The target is sirohydrochlorin chelatase from Thermodesulfovibrio sp.

Target sequence: MDRVIIVSHGSLKKEANNLQKLTELVSKKISFNLENIKHAYLQHATPSVEDTIRQCINEGAMKIIIFPLFISSGKHVKNDIPEIISKFKKETPHIDIVYTEPLGLDEKIAEIIAERIKEAIKSGDEPI

Starting minibinder sequence: DREKEIRKNAAKNLKAAIKSRKNLSKKKKEKMIKVVDKYAKDSKEFTAVHAAINIYLLNGRAAFEKALKRVKGDPTFEKIFKEVEKILQ

This is the structural model for those sequences.
């Protein structure tokens, strides 16, 4: 049984930690039961990445797919998350743990940004 | 020790899940419970036996066999998964 974990940085301001809507949208796109797609925070919020992986293991996951919701491939993407993954790969060799490419500088991201900017250019007078 | 208590509780829960399983013979249940107790004291061995049985109970024989192939590089996991495999035959 497969699990997906969407990982973000996390914020000390609780109102900024709102991944639930994005998680629901993604679950529909990949045809996952919402219970099988989770979000986790690297810092400052719960649930943590480590606790979420442990929850997936206890639920009987055979494959855990970890998606880093980060635009750039900084220290968190290149070092911190891989270290956690490496730990769990050693502790639970029966599970296939897959680390995807991050959100990154994808052409689809540029398309979204361009769409927002073009809409603002057309309205002319109402930036918010 | 908090970790030892967590392991004891996990062993209790696993044994309860084995006992409640309708599609396992009483003899297989008894053998599984003995294997859980056999490996309950060592942290790595318990992780292996818990994984082997829990995967079978939750995901079935095919998932168990897939996990057995994945653990071939780990002598502890491979030994314990093979011991559970023998019970399932």
């Amino acid at each position: 049984m497969d699990r997906v974990i969407i990982v973000s940085h996390g914020s000390l301001k609780k109102e900024a930690n709102n991944l639930q809507k994005l998680t629901e949208l993604v679950s529909k796109k990949i045809s996952f039961n919402l219970e099988n797609i989770k979000h986790a925070y690297l810092q400052h919020a719960t649930p943590s990445v480590e606790d979420t992986i442990r929850q997936c293991i206890n639920e009987g996951a055979m494959k855990i797919i970890i998606f880093p919701l980060f635009i750039s491939s900084g220290k968190h993407v290149k070092n911190d998350i891989p270290e956690i993954i490496s730990k769990f790969k050693k502790e639970t060799p029966h599970i296939d743990i897959v680390y995807t490419e991050p959100l990154g500088l994808d052409e689809k991201i540029a398309e979204i940004i361009a769409e927002r900017i073009k809409e603002a250019i057309k309205s002319g007078d109402e930036p918010i | 020790d908090r970790e030892k208590e967590i392991r004891k509780n996990a062993a209790k829960n696993l044994k309860a899940a084995i006992k409640s399983r309708k599609n396992l013979s009483k003899k297989k249940k008894e053998k599984m419970i003995k294997v859980v107790d056999k490996y309950a004291k060592d942290s790595k061995e318990f992780t292996a036996v818990h994984a082997a049985i829990n995967i079978y109970l939750l995901n079935g024989r095919a998932a168990f066999e897939k996990a057995l192939k994945r653990v071939k590089g780990d002598p502890t996991f491979e030994k314990i998964f093979k011991e559970v495999e023998k019970i399932l035959q």

All structures and outcomes here are computed by a structural model, and none has been verified by measurement.

Problem: The starting binder has no reliable placement on the target, so its Val71 has no known partners. What does tryptophan in place of Val71 do?

Solution: The mutant ranks lower, and the starting design remains the baseline. Its placement is also uncertain, so contacts offer no explanation.

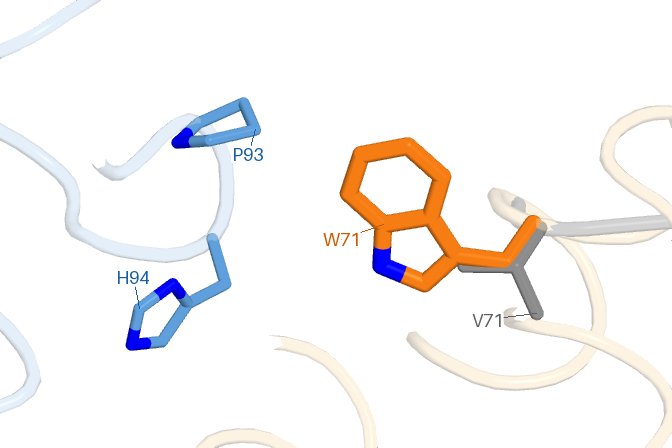
Tryptophan in place of Val71 near target Pro93 and His94, with the old binder overlaid on the new pose (old side chain gray, new one orange, target residues blue). Dashes in these pictures mark polar contacts in a single prediction; some don't hold up in repeat predictions, and the text doesn't count them.

Problem: The binder's Asn13 and Ala51 also lack dependable contacts. What about glutamine in place of Asn13 together with glycine in place of Ala51?

Solution: A large predicted gain makes this the baseline. The binder now settles onto the target, with Gly51 grazing target His94 and Gln13 making no consistent contact. Removing a methyl group may allow a closer approach, though neither mutation is tested alone.

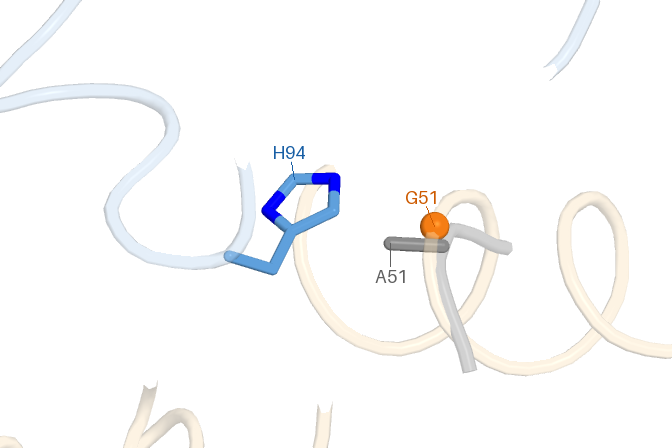
Glycine in place of Ala51, with target His94.

Problem: With the binder's Gly51 just reaching target His94, how does leucine in place of Gly51 fare?

Solution: It is expected to reduce affinity sharply, and glycine stays. The binding arrangement becomes uncertain, probably because a branched side chain cannot fit where the binder's third helix meets the target.

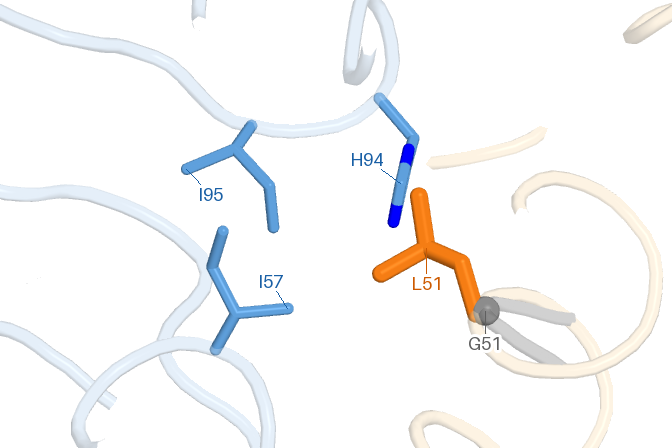
Leucine in place of Gly51, overlaid on the earlier pose, with target Ile57, His94 and Ile95.

Problem: The binder's Phe77 rests against Pro93 and His94 in a target loop. What follows from valine in place of Phe77?

Solution: The mutant ranks far lower and is dropped. No clear docking survives, which suggests that valine is too short to cover the loop as the aromatic ring does.

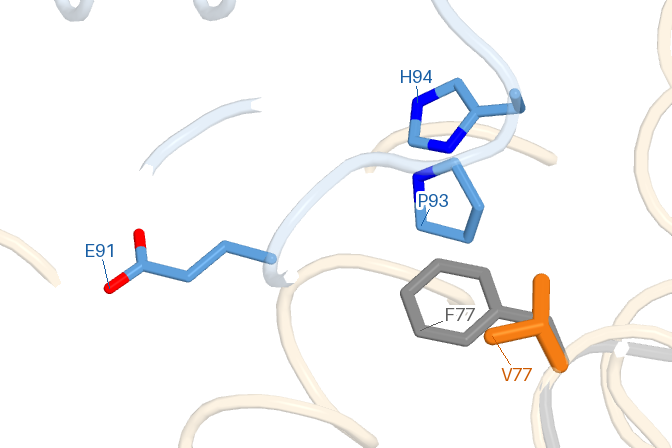
Valine in place of Phe77, with target Glu91, Pro93 and His94.

Problem: Ala63, in the binder's fourth helix, sits against target Met62. What happens with glycine in place of Ala63?

Solution: This is predicted to stabilize the complex and joins the baseline. Gly63 only brushes Met62, but the binder's Ile55, Leu58 and Asn59 gain packing against target His94, Gly60 and Met62, respectively. Losing the methyl seems to let the neighboring helix settle closer.

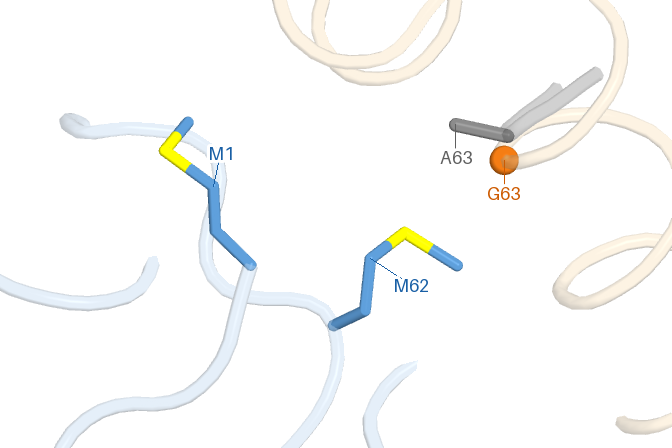
Glycine in place of Ala63, with target Met1 and Met62.

Problem: The binder's Ile55 now lies against target Met62 and His94. What is the effect of glutamate in place of Ile55?

Solution: The predicted loss is large, so isoleucine remains. The mutant has no trustworthy placement. Burying a carboxylate where a hydrophobic side chain used to fit is likely costly.

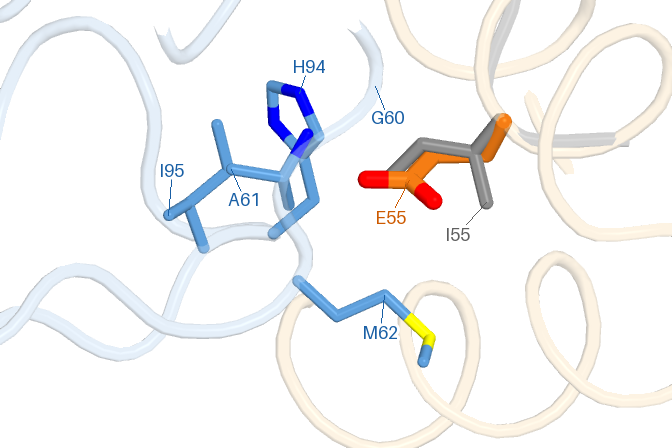
Glutamate in place of Ile55, with target Gly60, Met62 and His94.

Problem: The binder's Asn59 hydrogen-bonds to the backbone of target Met1 and Gly60 and leans on Met62. How does methionine in place of Asn59 compare?

Solution: It is predicted to destabilize the complex severely and is set aside. The docking is now in doubt, plausibly because methionine cannot replace the amide's hydrogen bonds.

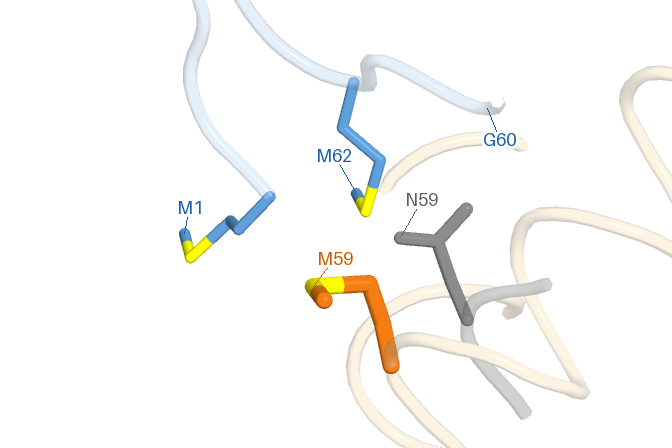
Methionine in place of Asn59, with target Met1, Gly60 and Met62.

Problem: The binder's Gly51 skims target His94, while its Phe77 covers Pro93 and His94. What comes of alanine in place of Gly51 plus leucine in place of Phe77?

Solution: The pair ranks far lower, with no settled binding mode, and the baseline holds. The restored methyl, the missing ring or both could be responsible.

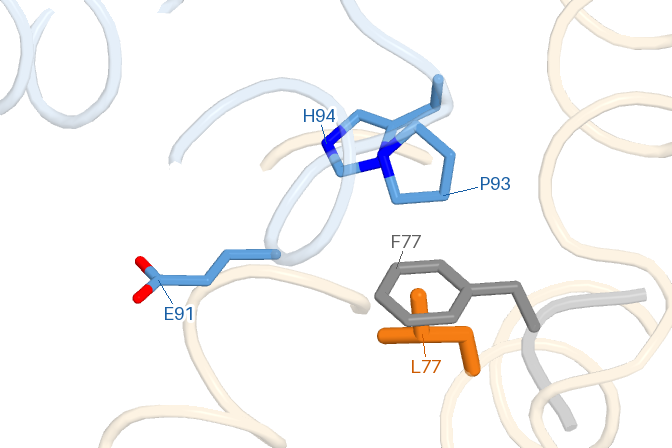
Leucine in place of Phe77, with target Glu91, Pro93 and His94.

Problem: The binder's Ala67 makes glancing contact with target Met62 and His94. What does serine in place of Ala67 bring?

Solution: Predicted affinity is essentially unchanged, and alanine is retained. Serine keeps the same light contacts, so a small hydroxyl appears to be tolerated without adding anything.

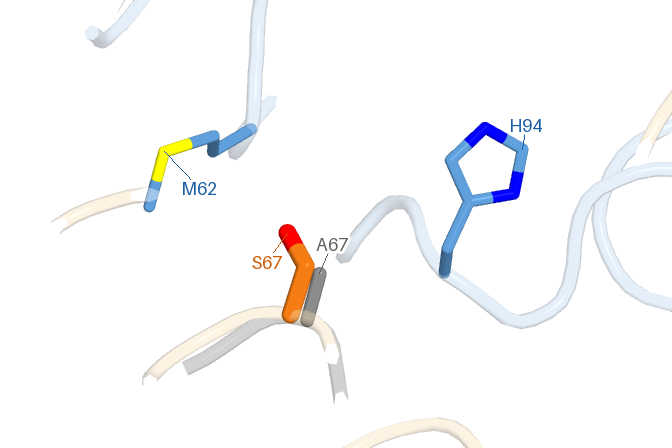
Serine in place of Ala67, with target Met62 and His94.

Problem: The binder's Asn54 hydrogen-bonds to the backbone of target Ile57. What happens with valine in place of Asn54?

Solution: The mutation is expected to reduce affinity and is not kept. Valine only grazes target Ile57, Asn58 and Gly60, which apparently does not repay the lost hydrogen bond.

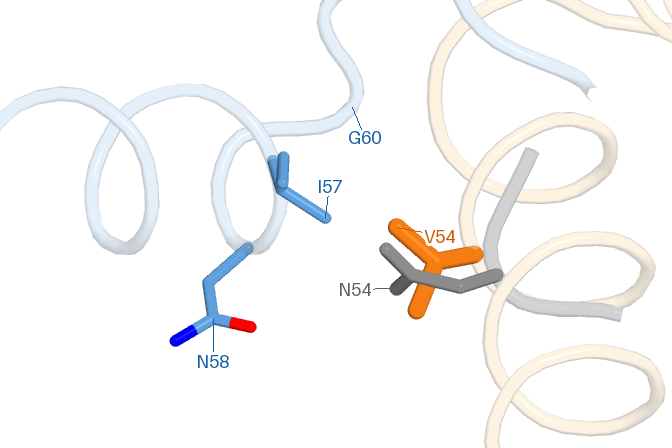
Valine in place of Asn54, with target Ile57, Asn58 and Gly60.

Problem: The binder's Leu58 nestles against target Glu59 and Gly60, and its Ala67 lightly meets Met62 and His94. How do tyrosine in place of Leu58 and tyrosine in place of Ala67 fare together?

Solution: They bring a steep predicted loss and are discarded. The binder's position becomes unreliable. Either ring might crowd the interface, but their effects cannot be separated.

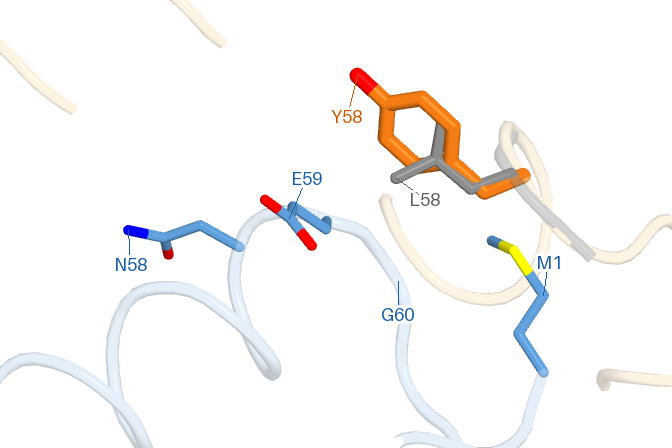
Tyrosine in place of Leu58, overlaid on the earlier pose, with target Asn58, Glu59 and Gly60.

Problem: Beside target His94, the binder still has Gly51. What does a polar option, asparagine in place of Gly51, do?

Solution: This mutant ranks far lower and lacks a well-defined placement, so glycine stays. Since polar asparagine and nonpolar leucine both fare badly, lack of room is the likely problem.

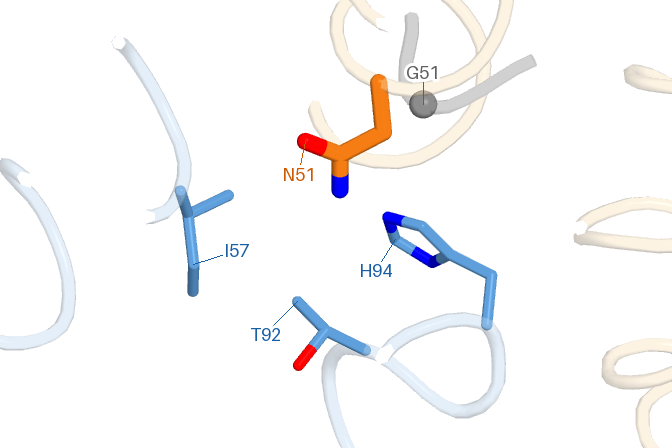
Asparagine in place of Gly51, with target Ile57, Thr92 and His94.

Problem: The binder's Asn54 bonds to the target's Ile57 backbone, and its Phe77 contacts Pro93 and His94. What about glutamate in place of Asn54 with alanine in place of Phe77?

Solution: Predicted affinity falls sharply, leaving the baseline as it is. No dependable docking emerges. Glutamate cannot donate the amide's hydrogen bond and alanine lacks the ring, so either could be the cause.

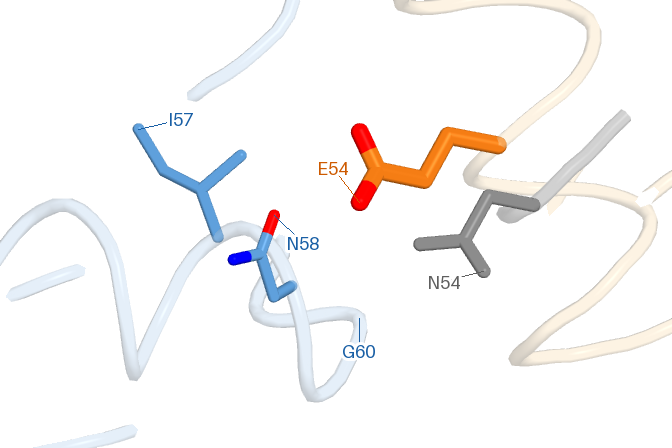
Glutamate in place of Asn54, with target Ile57, Asn58 and Gly60.

Problem: The binder's Phe81 presses against target His94. What results from aspartate in place of Phe81?

Solution: The complex is predicted to be much less stable, and phenylalanine is kept. With the placement unresolved, a reasonable guess is that a short, charged group disrupts the nonpolar surface around His94 or the binder's own core.

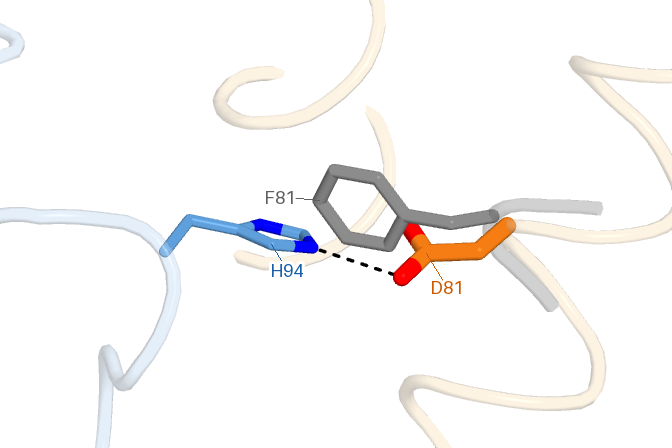
Aspartate in place of Phe81, with target His94.

Problem: The binder's Asn59 bonds to the backbone of target Met1 and Gly60 and touches Met62. How does serine in place of Asn59 perform?

Solution: It ranks lower and is passed over. Serine keeps the Met62 contact but not the hydrogen bonds, and the binder's Asn54 also loses its bond to target Ile57. As with methionine, the missing amide probably matters.

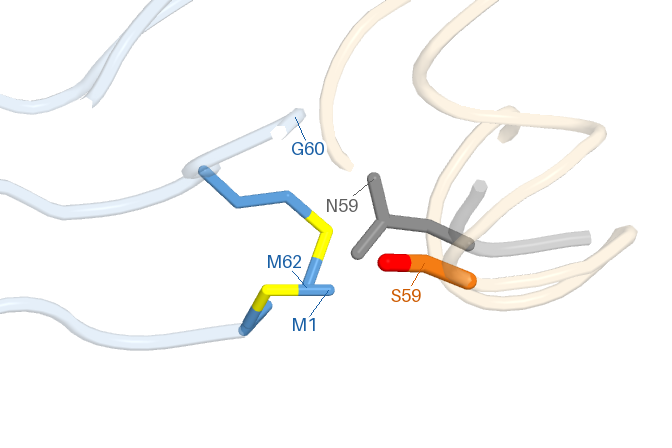
Serine in place of Asn59, with target Met1, Gly60 and Met62.

Problem: The binder's Thr47 sits at the fringe of target Glu91, Thr92 and His94. What does asparagine in place of Thr47 do?

Solution: It is expected to enhance affinity and enters the baseline. Asn47 hydrogen-bonds to the Glu91 backbone and fits against Thr92, probably thanks to its longer reach. The binder's Arg2 and Glu3 also gain salt bridges to target Asp51 and Arg54, respectively, although Arg2 comes near the like-charged Arg54.

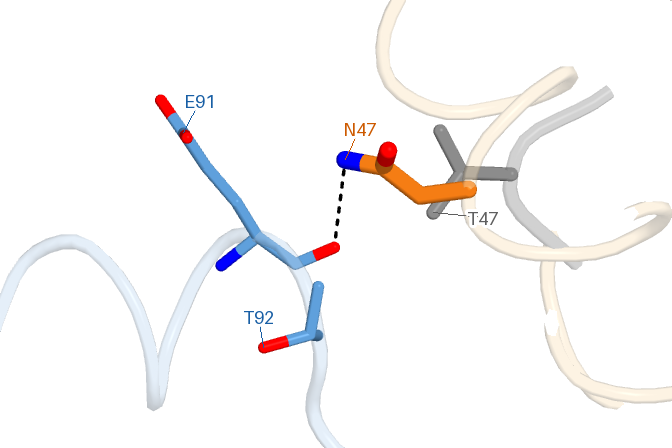
Asparagine in place of Thr47, with target Glu91 and Thr92.

This last mutant is the best overall, ranking far higher than the start with a confidently modelled interface. It carries glutamine in place of Asn13, asparagine in place of Thr47, glycine in place of Ala51 and glycine in place of Ala63.

Final sequence: DREKEIRKNAAKQLKAAIKSRKNLSKKKKEKMIKVVDKYAKDSKEFNAVHGAINIYLLNGRAGFEKALKRVKGDPTFEKIFKEVEKILQ

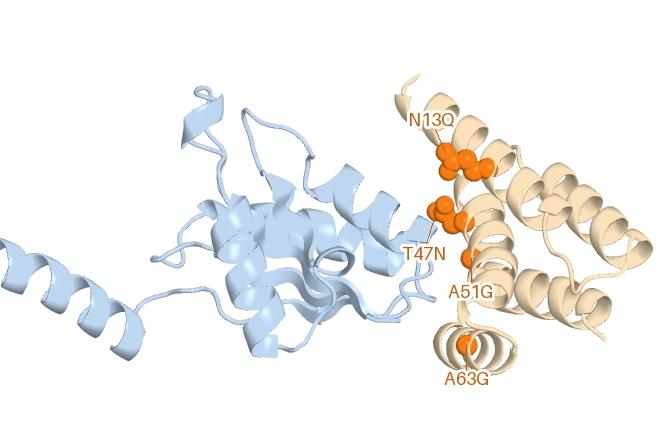
The final complex, with the target pale blue, the binder pale orange and the side chains that differ from the start as orange spheres.

The predictions favor a binder that surrounds target Pro93, His94 and Met62 with nonpolar side chains: Ile55, Val71 and the aromatic Phe77 and Phe81. They also favor asparagines at binder positions 47, 54 and 59, whose amides bond to the target backbone at Glu91, Ile57 and Asn58, and Gly60. Glycine is preferred at binder positions 51 and 63, apparently to allow a close fit, while 67 accepts alanine or serine.

The final model also has the binder's His50 bonding to target Asn58, and its Arg2, Glu3 and Arg70 pairing with opposite charges on the target, though no mutant tests these positions. The predictions argue against bulk at binder position 51, acidic groups at 55 or 81, shrinking Phe77, and giving up the amides that hold the target's backbone.